Researcher: The target is a pseudouridine synthase from Brachyspira, possibly just one domain: MRLNKYIASLNIASRREADNLIKDGKVKVNGEIILNPATQVSETDKVECDKDEKNKIYIKLNKPRGYVVSTNKDEGKTIYELLNNKLKGVYPVGRLDKDSNGLILLTNDGVFAKKIIGENSNCEKEYYVKVNDNIPDGALKKLEYGISLDGKKLKPAKTKRITKNSFNIILTEGRNRQIRRMCEKVGFEVIILKRLRINNIFLNELKEGKFEYLTKEEINCIMEI

The starting design is a 63-residue minibinder: NEIERLKAEEERLSAQGEEMYKELMAMQARGLYGSPEYKRFDARQTRTMARWSEVYDRRKALQ

Here is the predicted structure of the unmutated complex.
Amino acid sequence: MRLNKYIASLNIASRREADNLIKDGKVKVNGEIILNPATQVSETDKVECDKDEKNKIYIKLNKPRGYVVSTNKDEGKTIYELLNNKLKGVYPVGRLDKDSNGLILLTNDGVFAKKIIGENSNCEKEYYVKVNDNIPDGALKKLEYGISLDGKKLKPAKTKRITKNSFNIILTEGRNRQIRRMCEKVGFEVIILKRLRINNIFLNELKEGKFEYLTKEEINCIMEI
Amino acid sequence: NEIERLKAEEERLSAQGEEMYKELMAMQARGLYGSPEYKRFDARQTRTMARWSEVYDRRKALQ
């Protein structure tokens, strides 16, 4: 078994995280530091991993409009322009469109990221939506059930009306531009789309363009999914 | 006239719903999400916007 896969199987790191630990010289096999993630190991080998939870980073960012969620700085203004150099190695957990704003998480912990965006995740994501005209209750009901995108039926959603032309919506999936396309199907154009919450993690008083570290409680609640 | 009266009521109720929503967000920021106070105010906001929907439907039926 490859060393990186073996470490990932112990539920202490993602495969990507295991690669980094190995390359950083934090893994010993039978008392010897091994730097090659592809090294073959068996259950009779003694594998030691110097993983320190203090090296994990978990932040939330209140993303402004006009910033791209990308690791590639050549794609224009990215959300990394809003972070400091101490946060090296973090990557976004999920995406927000360039013209959307609100809550996005960043981490270097692949286990945490998988809980939120993994294929079988039931993690709730809540958005504030403002549309171009008064939206009737019948349209909100249609958003909750029965829409198909890309030939596949969406999971049920929940809505709560805020004003004549705005509402909150809770989704447990994240297809490309999903809310914008859903609104289009019921005859409405999205003017404002802001992610407010990912499961138990809220923006609260975090100002636009600013980030802060997640609390221990916020992290633990996600890990317990 | 009746259509104009209903439109004015729609605007009033929508503005009230928005102000109640701002207060709910302030409560959430103070750590009161899910508290009895939050739940009571949330229900009031929901009822306000249900009233908006009733007024809206009545106006659309006249047009």

Where does it sit?

Modeller: Its two helices cover the target's K160–T163 strand, neighbouring strand residues such as Y128, and loops carrying N134, K164 and F202. All structures and outcomes here are computed predictions, with no binding measurements behind them.

Researcher: The first trial changes the binder by S14T/Y33F. What happens?

Modeller: Predicted binding is greatly reduced. In helix 1, S14 hydrogen-bonds to the backbone of target K164, while the binder's loop residue Y33 rests against target F202. The variant adds a methyl group and removes a hydroxyl, but cannot be placed reliably, so the cause is unclear.

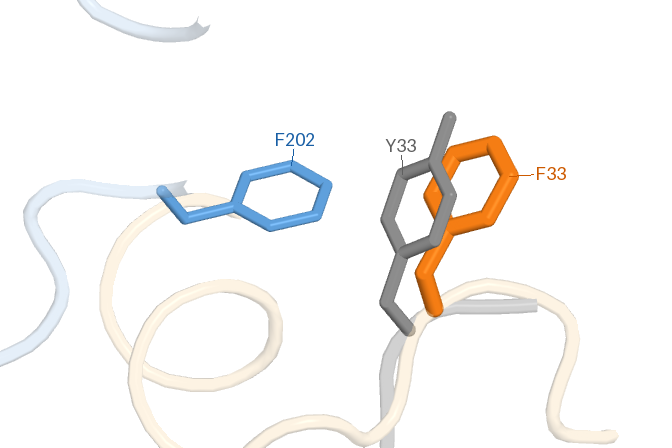
Y33F overlaid on the earlier pose near target F202, with the old side chain gray, the new orange and the target blue. The close-ups each come from a single predicted structure, whose polar contacts are dashed; a bond that most other predictions lack is treated as absent in the text.

Researcher: What about E10M/E11W in helix 1?

Modeller: It is predicted to impair binding severely. E10 only grazes target N134, but E11 forms a salt bridge with target K164, which tryptophan cannot make. No dependable binding position emerges.

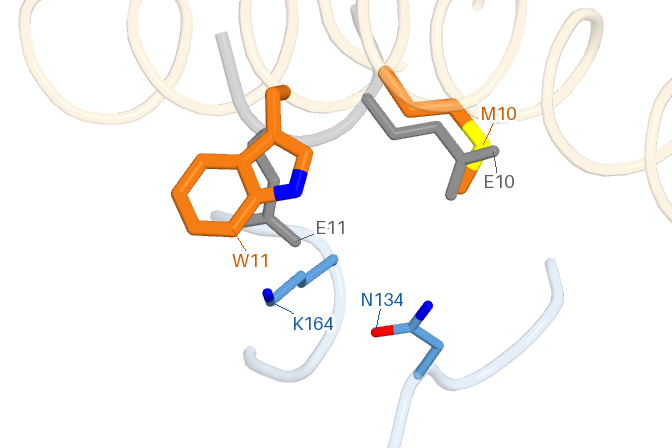
E10M/E11W beside target N134 and K164.

Researcher: And Y21L/Y56F?

Modeller: Predicted binding is sharply reduced, with the placement uncertain. Y21 in helix 1 lies against target Y128, I162 and N168, hydrogen-bonding to N168; Y56 in helix 2 meets target P136. Leucine lacks Y21's ring and hydroxyl, though either change could be responsible.

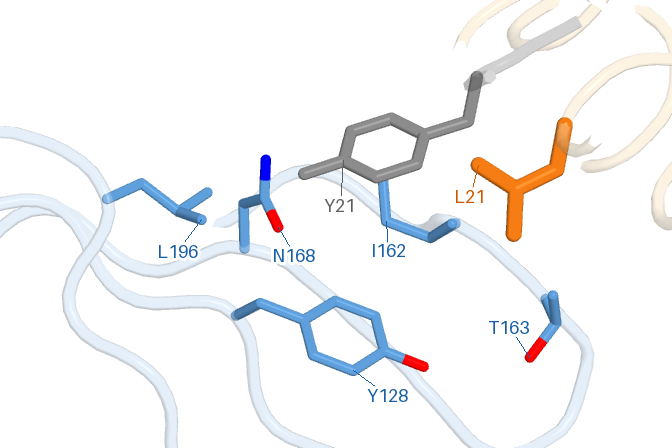
Y21L among target Y128, I162 and N168.

Researcher: What does E18W do alone?

Modeller: It greatly reduces predicted binding. E18 in helix 1 leans on target T163. The tryptophan variant has no trustworthy placement, so contacts don't explain the loss.

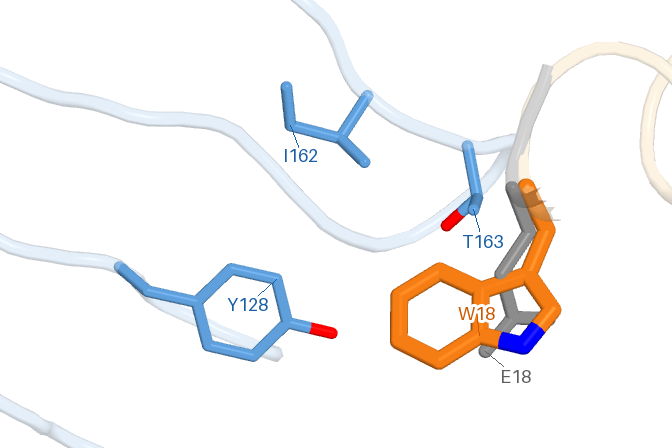
E18W overlaid on the earlier pose near target Y128, I162 and T163.

Researcher: Next is S14Q/Q28L.

Modeller: This is predicted to impair binding strongly. Glutamine lengthens the side chain at target K164's backbone, and leucine replaces a helix 1 contact with target F202. The resulting arrangement is unclear, and the effects cannot be separated.

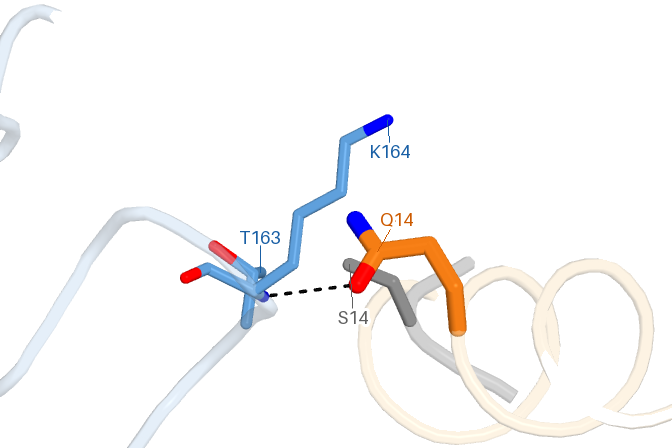
S14Q beside target T163 and K164.

Researcher: And S14D/Q28M, at the same positions?

Modeller: Predicted binding is greatly improved, and this replaces the starting design as the baseline. D14 keeps the hydrogen bond to target K164's backbone, and M28 still meets target F202. A negative charge may suit the lysine, and flexible, nonpolar methionine the aromatic ring, but neither change is isolated.

Elsewhere, binder Y33 gains a hydrogen bond to target E126 and contact with R197, and binder D42 settles against target K160. Binder E11 and Y56 lose their contacts with target K164 and P136, respectively.

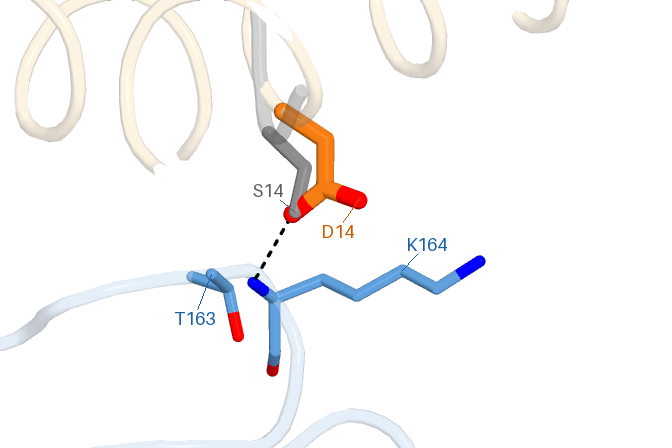
S14D beside target T163 and K164.

Researcher: How does E18G/S53N compare with that baseline?

Modeller: Predicted binding is much reduced. G18 only brushes target I162 and T163, where glutamate rested on T163. In helix 2, S53 hydrogen-bonds to target D137 and R161; N53 engages D137, including its backbone, but loses R161. Either loss could matter, as could glycine's tendency to destabilize helices.

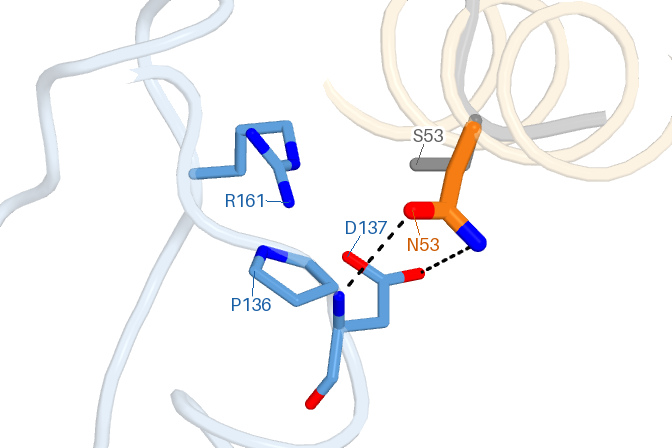
S53N near target P136, D137 and R161.

Researcher: What about A26R?

Modeller: Predicted binding is essentially unchanged, and alanine stays. Neither side chain at this helix 1 position makes lasting contact with the target, which probably explains the indifference.

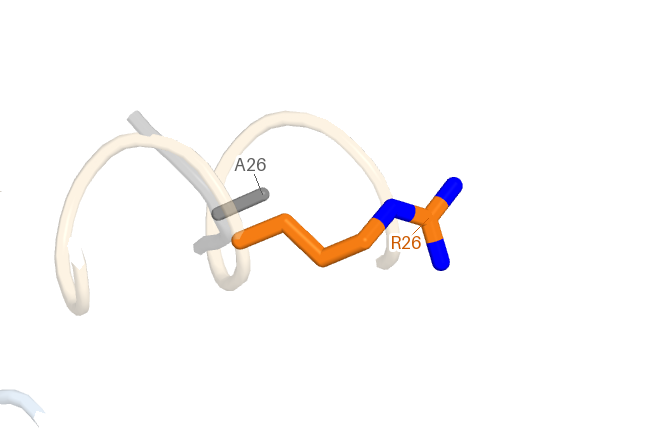
A26R, with no target residue close enough to draw.

Researcher: What does E18W do on the present baseline?

Modeller: It is predicted to improve binding, and joins the baseline. Where glutamate met only target T163, tryptophan spreads across Y128, I162 and T163, plausibly covering a largely nonpolar patch. The same change impaired predicted binding in the starting design, so its value depends on context. Perhaps S14D/Q28M seats the binder in a way that accommodates the ring.

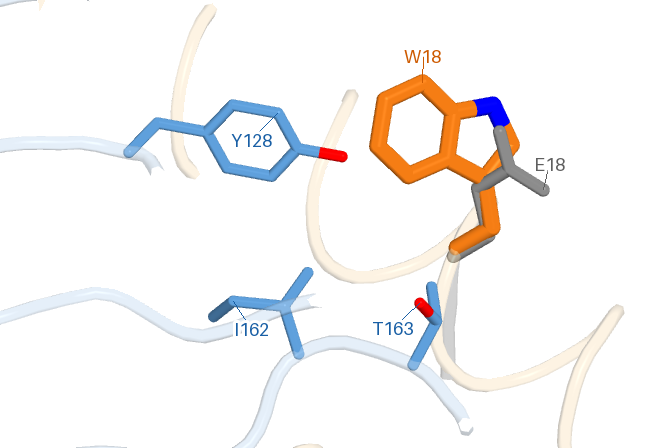
E18W beside target Y128, I162 and T163.

Researcher: Then D14N/W18Q?

Modeller: Predicted binding is heavily reduced, and the binder's position becomes doubtful. Asparagine removes the charge beside target K164, while glutamine removes the ring covering target Y128, I162 and T163. Both could contribute.

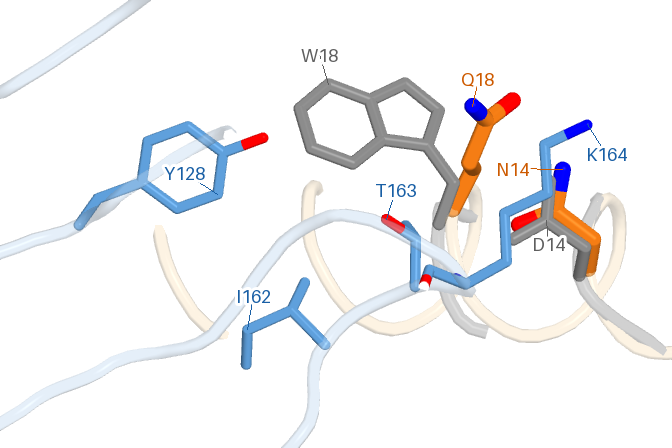
D14N/W18Q overlaid on the earlier pose near target Y128, I162, T163 and K164.

Researcher: What of D42A/Q45S in helix 2?

Modeller: The pair is predicted to impair binding severely. D42 forms a salt bridge with target K160, and binder Q45 hydrogen-bonds to that lysine and target I162's backbone. Alanine has no charge and serine probably lacks the reach, although the variant's contacts are unresolved.

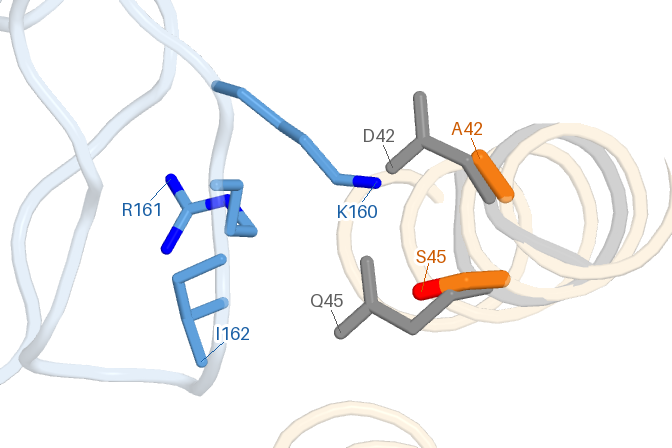
D42A/Q45S overlaid on the earlier pose near target K160, R161 and I162.

Researcher: And D14H/L24K?

Modeller: Predicted binding is greatly reduced, without a reliable placement. Histidine puts a larger, mostly neutral ring where D14 bonds to target K164. L24 in helix 1 skims target K160, so a lysine there might be repelled.

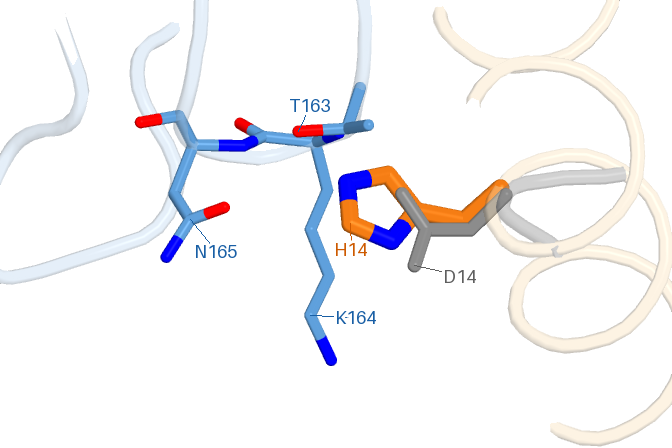
D14H overlaid on the earlier pose near target T163, K164 and N165.

Researcher: How about D14W/G31R?

Modeller: It strongly impairs predicted binding. Tryptophan may be too bulky for D14's place against target K164. G31 makes only glancing contact with target N204, but arginine could restrict the binder's loop. With the arrangement uncertain, both explanations are tentative.

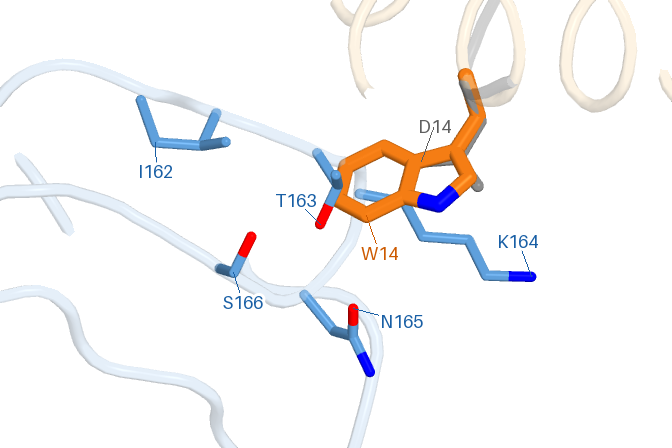
D14W overlaid on the earlier pose near target T163, K164 and N165.

Researcher: And D14P by itself?

Modeller: Predicted binding is sharply reduced, and no credible placement remains. Proline's side chain cannot hydrogen-bond to target K164's backbone as aspartate can, and it may also distort helix 1.

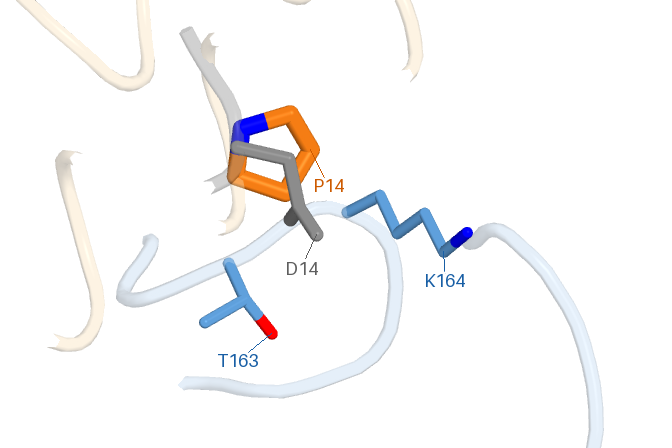
D14P overlaid on the earlier pose near target T163 and K164.

Researcher: What happens with G17Y/W52D?

Modeller: Binding is predicted to be greatly reduced. G17 in helix 1 lightly touches target I162, possibly leaving little room for tyrosine. W52 in helix 2 lies along target R161 and K164; aspartate complements their charge but offers far less surface. The new contacts are unknown.

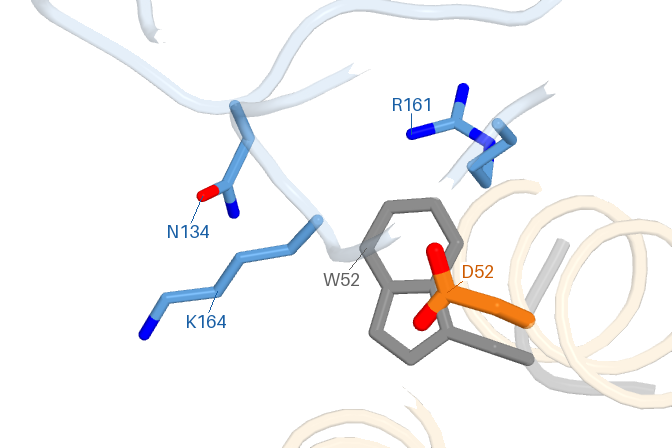
W52D overlaid on the earlier pose near target N134, R161 and K164.

Researcher: What about Q45F?

Modeller: This change is predicted to impair binding severely, leaving the placement unsettled. Phenylalanine cannot make glutamine's hydrogen bonds to target K160 and the I162 backbone, and its ring may crowd that strand.

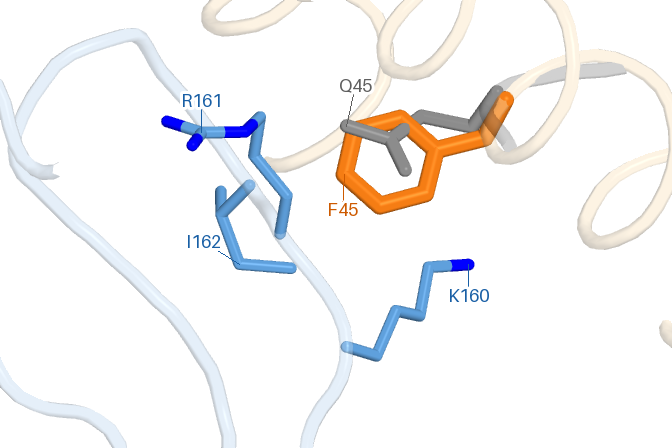
Q45F overlaid on the earlier pose near target K160, R161 and I162.

Researcher: And W18L?

Modeller: Predicted binding is reduced. Leucine still meets target T163 but gives up Y128 and I162. That suggests tryptophan's breadth matters here, beyond simply being nonpolar.

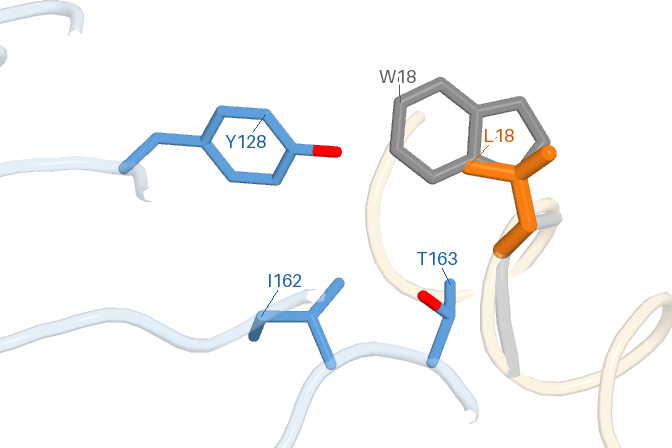
W18L beside target Y128, I162 and T163.

Researcher: How does Y33K/Q45Y fare?

Modeller: Predicted binding is greatly reduced, with no dependable arrangement. Y33 hydrogen-bonds to target E126 and rests against R197 and F202; lysine loses the ring and brings positive charge near that arginine. Tyrosine can form hydrogen bonds, but may be too bulky to reproduce Q45's with target K160 and I162.

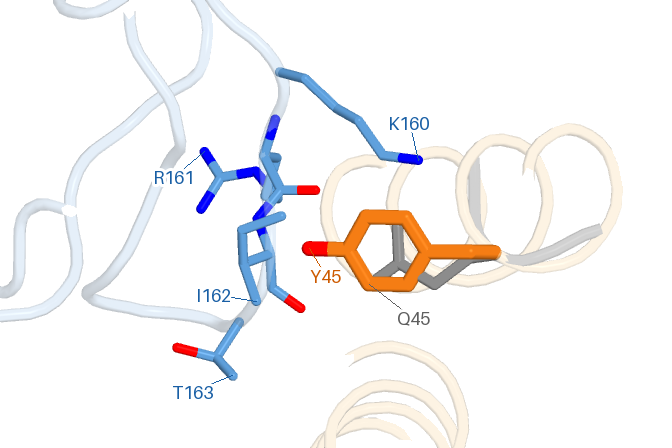
Q45Y overlaid on the earlier pose near target K160, R161, I162 and T163.

Researcher: Which design is best overall?

Modeller: The one carrying S14D/E18W/Q28M, whose interface is confidently modelled and whose predicted binding is greatly improved over the start: NEIERLKAEEERLDAQGWEMYKELMAMMARGLYGSPEYKRFDARQTRTMARWSEVYDRRKALQ

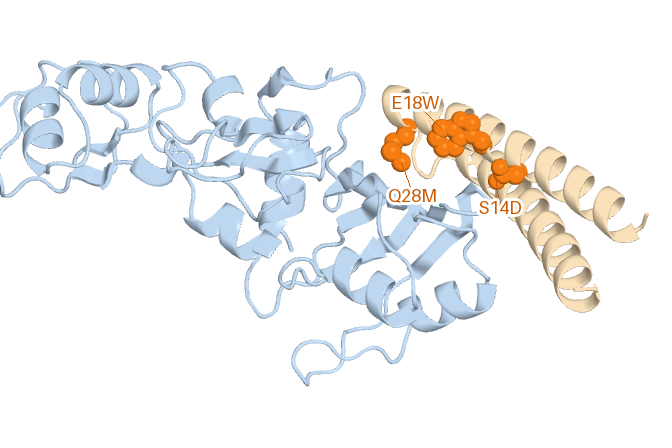
The final complex, with the target pale blue, the binder pale orange and the S14D/E18W/Q28M side chains as orange spheres.

Researcher: So what does this target want from a binder?

Modeller: The predictions favor broad aromatic side chains at binder positions 18 and 21, over target Y128 and I162, though W18 helps only with D14 and M28 present. Binder M49 and W52 cover the target's R161–K164 stretch, while binder M28 and Y33 meet target F202. Around these, the predictions favor well-placed polar groups: binder D14 at target K164's backbone, binder D42 and Q45 at target K160, and binder S53 at target D137 and R161.

They argue against proline at binder position 14, phenylalanine at 45 and smaller replacements for W18. Paired changes also suggest, less directly, avoiding bulky side chains at 14 and keeping the rings at 21, 33 and 52.